The starting design is a 121-residue nanobody set against a largely helical face of a Complex 1 LYR protein domain-containing protein from the Closterium peracerosum-strigosum-littorale complex.

Target sequence: MPPPAPAQVLSLYRTLLREARRFQNYNIRHYAARRIHEGFAENRGMADPVKVEAAYEEGVRSLAVVRRQVVVCNMYAAPQPSVMEVDQPMARHSS

Starting nanobody: QVQLVESGGGLVQAGGSLRLSCTASGYISEIDIMAWYRQAPGKERELVAAILRGGGTLYADSVKGRFTISRDNTKNTVSLQMDSLKPEDTAVYYCNAFNADEEYGLLEDFWGQGTQVTVSS

Modelled complex:
Amino acid sequence: MPPPAPAQVLSLYRTLLREARRFQNYNIRHYAARRIHEGFAENRGMADPVKVEAAYEEGVRSLAVVRRQVVVCNMYAAPQPSVMEVDQPMARHSS
Amino acid sequence: QVQLVESGGGLVQAGGSLRLSCTASGYISEIDIMAWYRQAPGKERELVAAILRGGGTLYADSVKGRFTISRDNTKNTVSLQMDSLKPEDTAVYYCNAFNADEEYGLLEDFWGQGTQVTVSS
């Protein structure tokens, strides 16, 4: 498959940031935003089309993860968990 | 309220260079994305280059290797160095800023008024 256009990459990044803002917990919200910024910065200077496409596909998978985690984390009106625990709350409700 | 002020456009011969600058004014934390778009007559606005928090950059294929985007986070200023200009680079260039980290939960795109770049053959 051809590598994603720069505009598609930018749109994904904007979408990730918008979804991360949906976390109600302040610390989780800021951690998610920071991870998104750091993840994209790690791909700085990437010129190889195969690597660019792989990074984009990983970003798309991350978007799906973030959307699911937002729903789950907001359902759990839980105490402030450690940032490492945020990556694990899955499917604890019947729906 | 955030405002973007662009400068540096003008008329230049093919093969020449221009440097565009854009400063975000008003109260705002560090901006997540600063970008340049362009729109030629009869065409849709298209992404030229973007720079992200943390330094990542994106370039349209048509400008890669000729244009360089850079940012001064202390002044919320983004610049676009445009070298080896071609007549097809003629367009209105727009500065864009996006910040998802707005403290009050607002997600906004901010746009400048645009600056004309004309490259004569």

Residues are numbered sequentially along each chain, without an antibody scheme. The binder's Ile33 (CDR1), Leu47 (framework), Ala50 and Leu58 (both CDR2) gather around target Leu10, while its Leu52 rests on target Tyr13 and Phe40. Binder Asp32 and Arg53 meet target His37. CDR3 covers the target's Leu17 and its basic Arg14, Arg18 and Arg21.

Every structure here, and every gain, loss or tie in binding, is computed rather than measured. Each variant is compared with the parent sequence, meaning the best design so far.

## Variant 1: Leu58 to Trp

Applied to this binder, Leu58 to Trp is predicted to be detrimental to binding. The CDR2 leucine lies against target Val9 and Leu10, whereas the variant has no reliable docking position. The indole may simply be too large for the site. Leu58 stays.

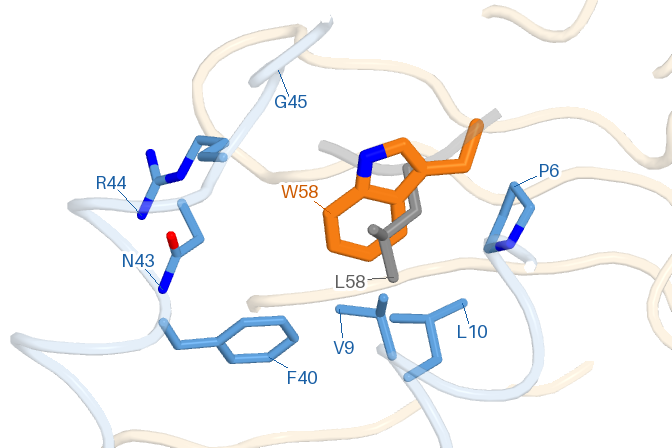
Leu58 to Trp, with the old side chain gray, the new one orange and target residues, including Val9 and Leu10, blue. Each close-up shows one of several predicted models, with close polar atoms joined by dashes; a bond that most other predictions lack is treated as absent in the text.

## Variant 2: Gly56 to Met

Should Gly56 in CDR2 become Met, recognition of the target is expected to improve. Glycine only grazes target Arg44, but methionine reaches Phe40 and Val52, plausibly burying more hydrophobic surface. Nearby, binder Gly54 trades its hydrogen bond to target Arg44 for a backbone-to-backbone bond with Glu42. Binder Leu58 also reaches target Val52, and binder Arg53 gains a hydrogen bond to target His37. Met56 joins the parent sequence.

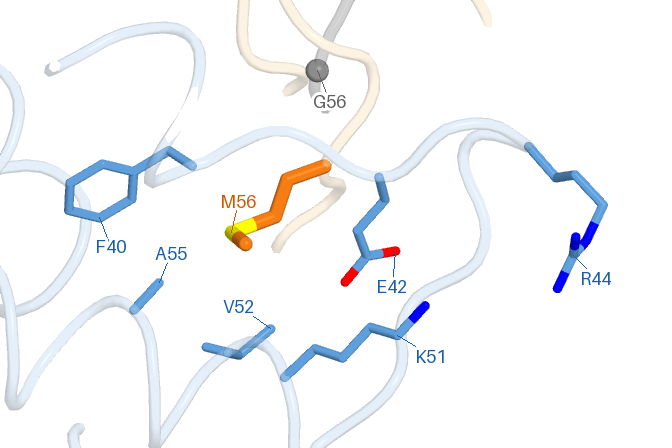
Gly56 to Met beside target Phe40, Glu42, Arg44 and Val52.

## Variant 3: Asp32 to Ile, Phe98 to Tyr

Should the binder carry Asp32 to Ile in CDR1 and Phe98 to Tyr in CDR3, its predicted affinity holds about steady. Isoleucine keeps target Leu17 and replaces the hydrogen bond to His37 with packing. Tyrosine keeps target Arg14 but loses Leu17 and Arg18, while binder Leu107 picks up target Arg21. These shifts may offset one another, and neither substitution is kept.

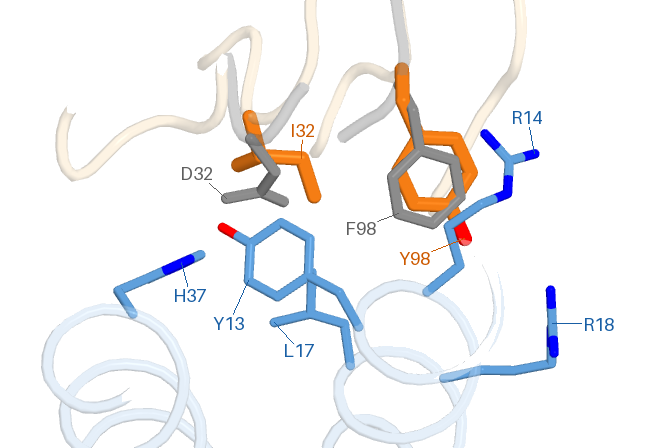
Asp32 to Ile and Phe98 to Tyr near target Arg14, Leu17, Arg18 and His37.

## Variant 4: Arg53 to Tyr

The Arg53 to Tyr variant is predicted to bind about as well as the parent sequence. This CDR2 position loses its hydrogen bond to target His37 but still leans on that residue, suggesting that packing there can suffice. Arg53 remains.

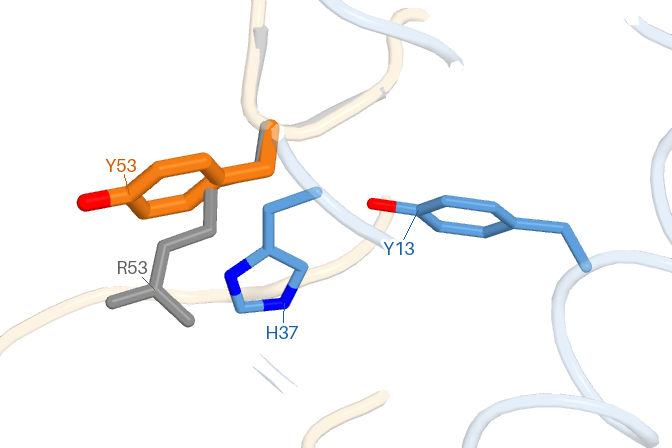
Arg53 to Tyr with target Tyr13 and His37.

## Variant 5: Gly55 to Trp, Leu58 to Ile

For Gly55 to Trp with Leu58 to Ile, both in CDR2, the computed verdict is much weaker binding. In the parent sequence, Gly55 skims target Glu42 and Gly45, and Leu58 contacts target Val9, Leu10 and Val52. The variant yields no trustworthy arrangement to inspect. Added bulk in the turn or altered branching at 58 could be responsible, and both are dropped.

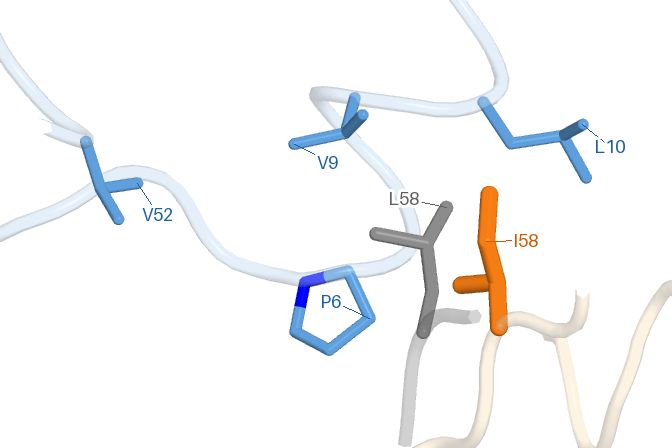
Leu58 to Ile among target Pro6, Val9, Leu10 and Val52.

## Variant 6: Leu52 to Phe

In this model, Leu52 to Phe appears to leave the binder far worse at binding. Leucine fits against target Tyr13 and Phe40, but with phenylalanine the nanobody cannot be placed with confidence. Aromatic neighbours do not guarantee room for another rigid ring. Leu52 is retained.

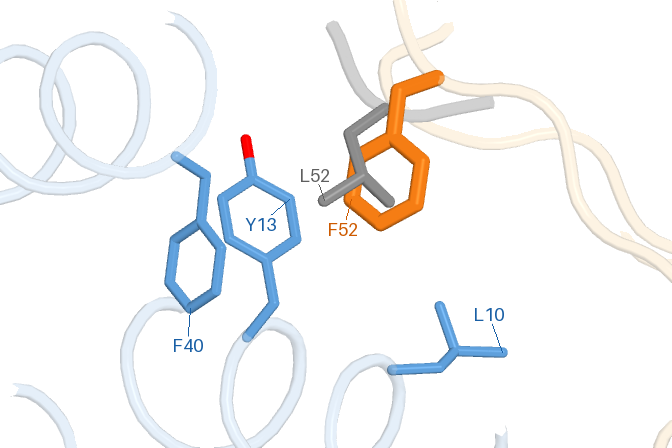
Leu52 to Phe facing target Leu10, Tyr13 and Phe40.

## Variant 7: Asp32 to Asn, Leu107 to His

Applied together, Asp32 to Asn and Leu107 to His are predicted to be neutral for binding. Asparagine still touches target Leu17 but lacks the hydrogen bond to His37, which again looks dispensable. Position 107 in CDR3 makes no lasting contact with either side chain. The parent sequence is unchanged.

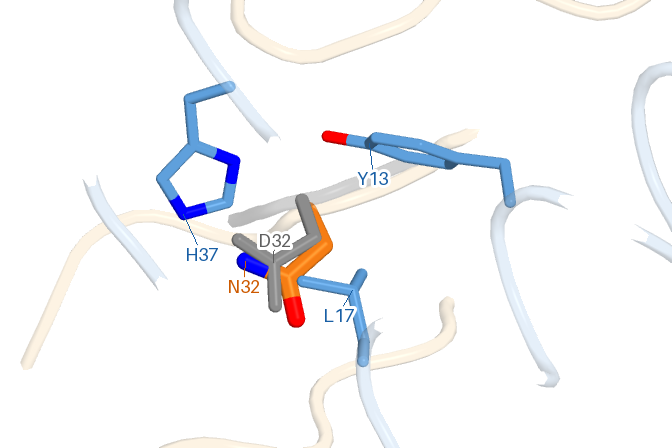
Asp32 to Asn near target Tyr13, Leu17 and His37.

## Variant 8: Thr57 to Ile, Glu102 to Phe

Should Thr57 become Ile and Glu102 become Phe, modelled recognition improves. Both original residues only brush the target. In CDR2, Ile57 now rests on target Gly45, and binder Tyr59 gains target Ala47. In CDR3, Phe102 spreads across target Leu17, Ala20, Arg21, Arg29 and Ala33, with a hydrogen bond from its backbone to Arg29. Either new patch of packing could explain the gain, and both substitutions are carried forward.

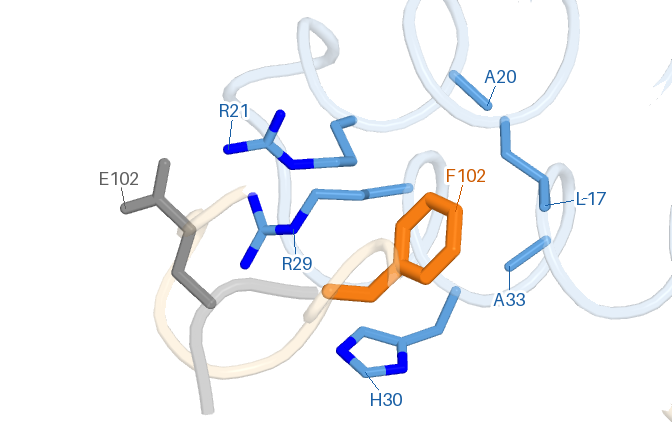
Glu102 to Phe near target Leu17, Arg21 and Arg29, with the old binder laid onto the new pose.

## Variant 9: Leu52 to Trp, Leu107 to Lys

Should the binder carry Leu52 to Trp and Leu107 to Lys, its predicted affinity falls sharply. Tryptophan keeps target Tyr13 but exchanges Phe40 for Leu10, while binder Ala50 loses target Leu10 and binder Ile33 loses target Arg14. Lysine hardly reaches target Arg21, which Leu107 contacts in the current parent sequence. The large ring may disturb the core, though its effect is not isolated. Neither is kept.

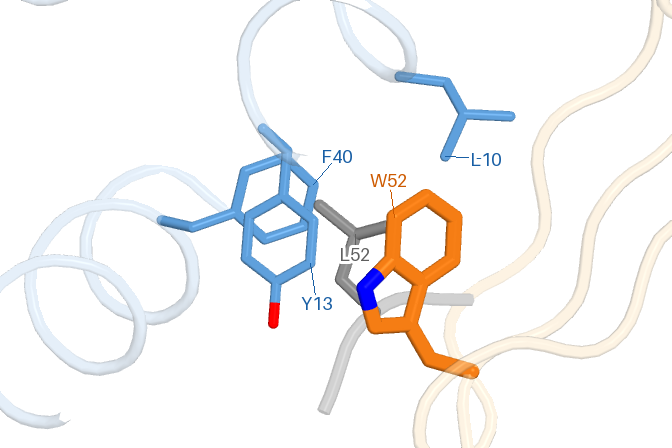
Leu52 to Trp against target Leu10, Tyr13 and Phe40.

## Variant 10: Met56 to Gly

The Met56 to Gly variant, a reversion, is expected to bind far worse. Packing on target Phe40 and Val52 disappears, and binder Gly54 switches from target Glu42 back to Arg44. Binder Ile57 and Leu58 also lose target Gly45 and Val52, respectively. Methionine seems to seat the surrounding loop as well as supplying its own contacts, and it stays.

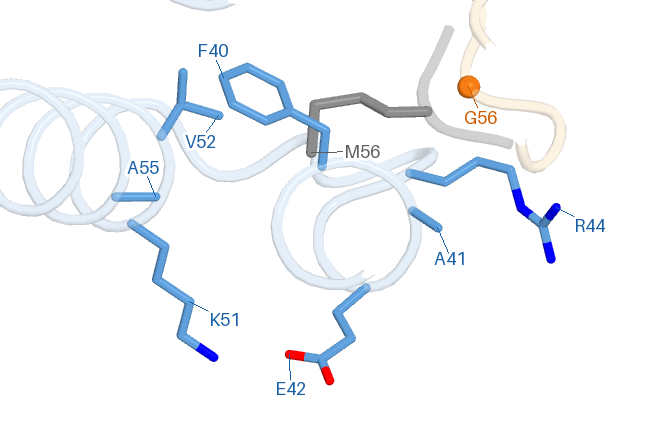
Met56 to Gly beside target Phe40, Glu42, Arg44 and Val52.

## Variant 11: Gly54 to Asn

For Gly54 to Asn in CDR2, the prediction is greatly weakened binding. Asparagine touches target Phe40 and Ala41 and hydrogen-bonds to the Phe40 backbone, but its own backbone now bonds to target Arg44 in place of Glu42. Binder Leu52 loses target Phe40, and binder Leu58 loses target Val52. The new contacts apparently displace more valuable ones, so Gly54 remains.

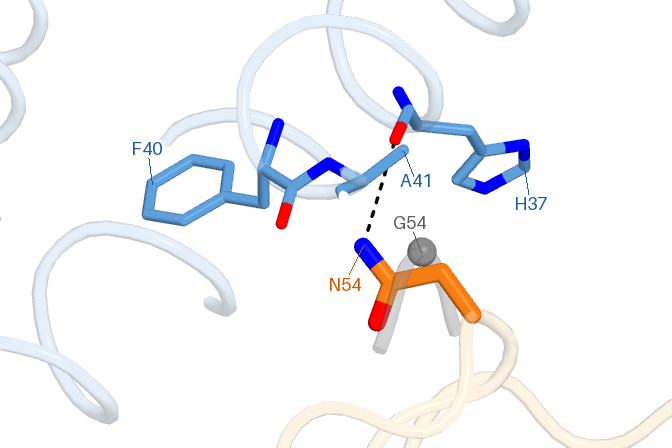
Gly54 to Asn with target His37, Phe40 and Ala41.

## Variant 12: Met56 to Tyr, Phe102 to Trp

As modelled, Met56 to Tyr with Phe102 to Trp leaves the binder worse at binding. Tyrosine keeps target Phe40 and adds Val9 and Arg44, but misses Val52, and the bond between binder Gly54 and target Glu42 breaks. Tryptophan retains only target Arg21. A new salt bridge from binder Glu103 to target Arg29 evidently does not compensate. Either substitution could be at fault, and both are discarded.

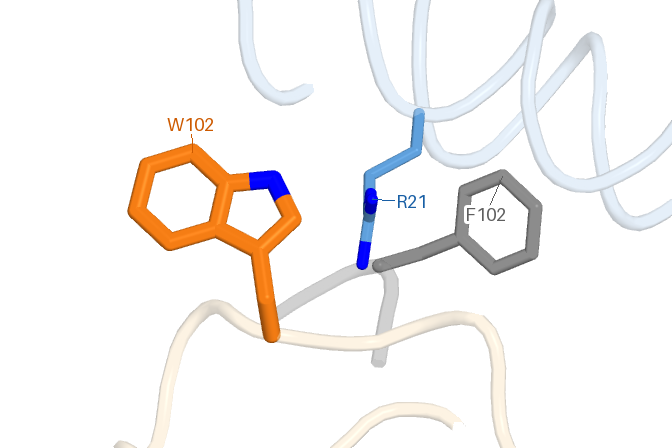
Phe102 to Trp by target Arg21, with the old binder superimposed on the new pose.

## Variant 13: Gly55 to Val

Applied alone, Gly55 to Val is predicted to be strongly detrimental to binding. Glycine makes only glancing contact, whereas valine presses on target Ala41 and Arg44. Binder Gly54 loses its bond to target Glu42, and binder Arg53 its bond to target His37. A side chain here probably forces the turn to sit differently. Gly55 is kept.

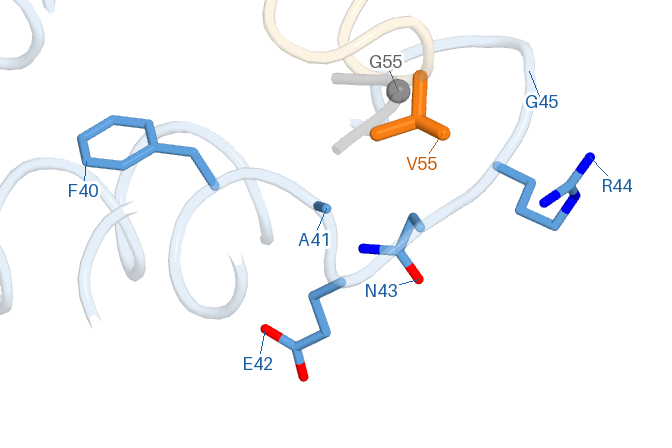
Gly55 to Val along the target stretch from Phe40 to Gly45.

## Variant 14: Gly55 to Leu

Should Gly55 become Leu, recognition is predicted to deteriorate badly. Like valine, leucine meets target Ala41 and Arg44 and costs the backbone bond to Glu42. Binder Met56 also slips off target Val52. Since leucine branches farther from the backbone than valine does, the shared problem may be giving up glycine's small size and flexibility. The parent sequence stands.

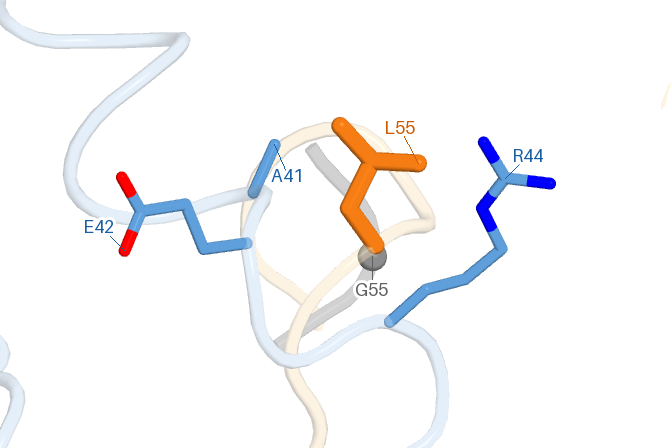
Gly55 to Leu near target Ala41, Glu42 and Arg44.

## Variant 15: Arg53 to Ser, Leu107 to Thr

Should the binder carry Arg53 to Ser and Leu107 to Thr, its computed affinity falls. Serine hydrogen-bonds to target Tyr13 but gives up both packing and bonding with His37, while threonine loses leucine's contact with target Arg21. The earlier tolerance of tyrosine at 53 suggests that reaching His37 matters, although position 107 may contribute. Neither is adopted.

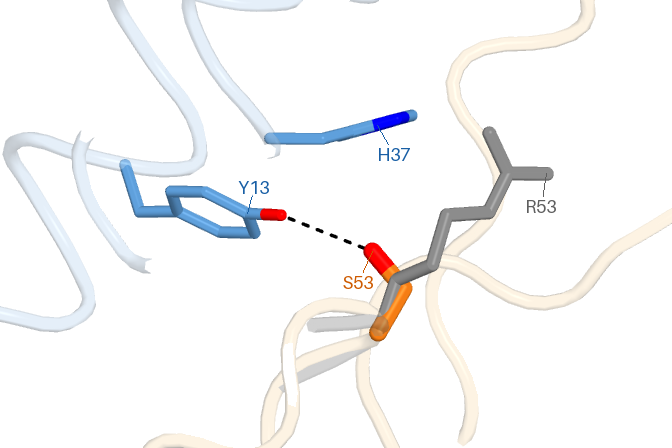
Arg53 to Ser with target Tyr13 and His37.

## Variant 16: Leu52 to Met

The Leu52 to Met variant is predicted to bind worse. Methionine keeps target Tyr13 and Phe40 and even adds Leu10, so the contacts do not explain the loss. One possibility is the cost of ordering a more flexible side chain. Leu52 stays.

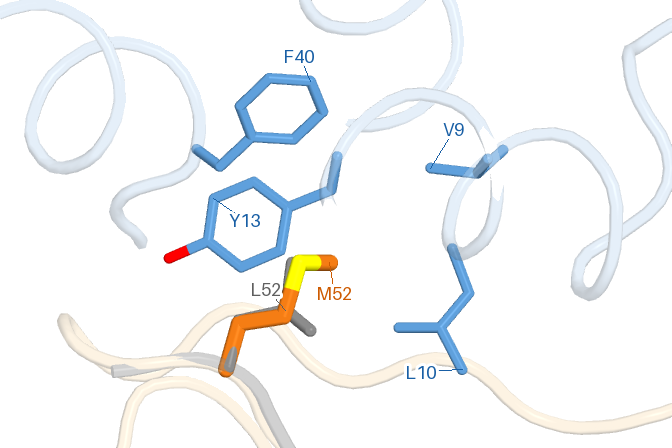
Leu52 to Met among target Val9, Leu10, Tyr13 and Phe40.

## Variant 17: Phe102 to Thr, Leu106 to Gly

For Phe102 to Thr with Leu106 to Gly, both in CDR3, the computed verdict is improved binding. Threonine surrenders the ring's broad packing and the backbone bond to target Arg29, and merely brushes Arg21. Glycine loses leucine's faint touch on that same Arg21, and binder Arg53 loses its hydrogen bond to target His37. These losses do not account for the gain, though smaller residues might let the loop relax. Both enter the parent sequence, with their separate effects unknown.

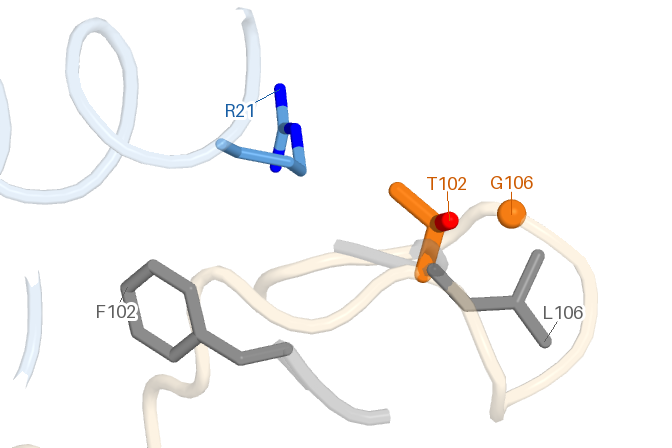
Phe102 to Thr and Leu106 to Gly near target Arg21, with the old binder laid onto the new pose.

## Variant 18: Gly54 to Ser, Tyr59 to Phe

In this model, Gly54 to Ser with Tyr59 to Phe appears to leave binding far worse. Serine contacts target His37, Phe40 and Ala41 and bonds to the Phe40 backbone, but the Glu42 bond is lost. Farther along CDR2, position 59 moves from target Ala47 to Met46. The resemblance to asparagine at 54 points toward serine as the cause without proving it. Both are dropped.

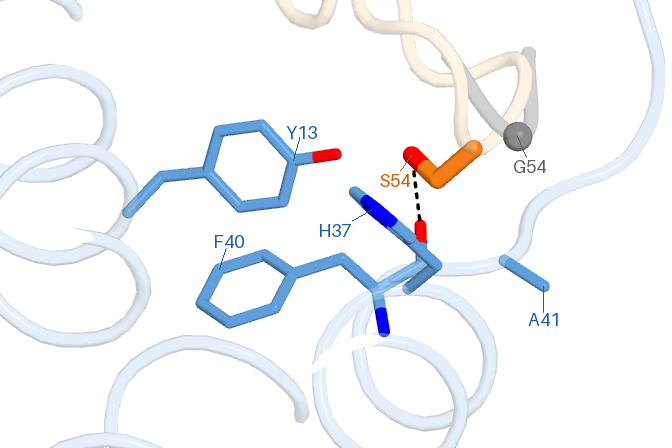
Gly54 to Ser beside target His37, Phe40 and Ala41.

## Variant 19: Leu58 to Met, Glu103 to Arg

Applied to this binder, Leu58 to Met and Glu103 to Arg are predicted to harm binding. Methionine keeps target Val9 and Leu10 but trades Val52 for Pro6. In CDR3, Glu103 has no stable partner, and arginine only grazes target His30. A poorer fit at 58 or added positive charge near a basic surface could be responsible. Neither is kept.

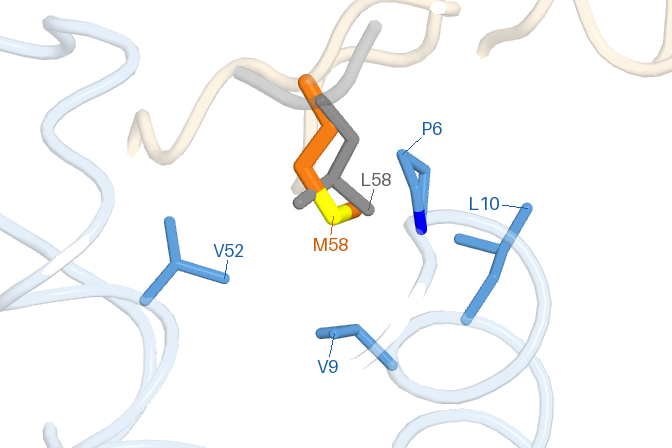
Leu58 to Met among target Pro6, Val9, Leu10 and Val52.

## What the predictions favor

The best design overall is variant 17: QVQLVESGGGLVQAGGSLRLSCTASGYISEIDIMAWYRQAPGKERELVAAILRGGMILYADSVKGRFTISRDNTKNTVSLQMDSLKPEDTAVYYCNAFNADTEYGGLEDFWGQGTQVTVSS

It differs from the start by Gly56 to Met, Thr57 to Ile, Glu102 to Thr and Leu106 to Gly. It is predicted to bind far better than the starting nanobody, and its interface is modelled with confidence. Of these substitutions, only Met56 has a benefit seen in isolation.

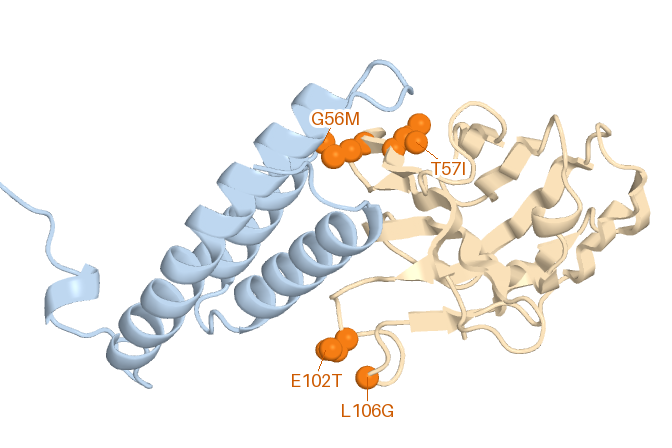
The final complex, with the target pale blue, the binder pale orange and side chains that differ from the start as orange spheres.

The predictions favor a closely fitted, aliphatic CDR2: Leu52 against target Tyr13 and Phe40, Met56 spanning target Phe40 and Val52, and Leu58 on target Val9, Leu10 and Val52. Binder Ile33, Leu47 and Ala50, never varied, complete the cluster around target Leu10, while binder Ile57 and Tyr59 line the target loop at Gly45 and Ala47. Glycine is preferred at binder positions 54 and 55, probably because it lets the turn pair with the backbone of target Glu42.

Around this core there is more latitude. Binder position 53 appears to need a side chain long enough to rest on target His37, with hydrogen bonding optional. In the final CDR3, Phe98 lies on target Arg14 and Arg18, and acidic Glu108 and Asp109 form salt bridges across the target's Arg14, Arg18 and Arg21. A large ring at binder position 102 is not required.

The predictions argue against aromatic rings or methionine at binder position 52, replacing Leu58, removing the Met56 side chain, and adding side chains at 54 or 55. Extra contacts tend not to help when they come at the expense of the way CDR2 already sits.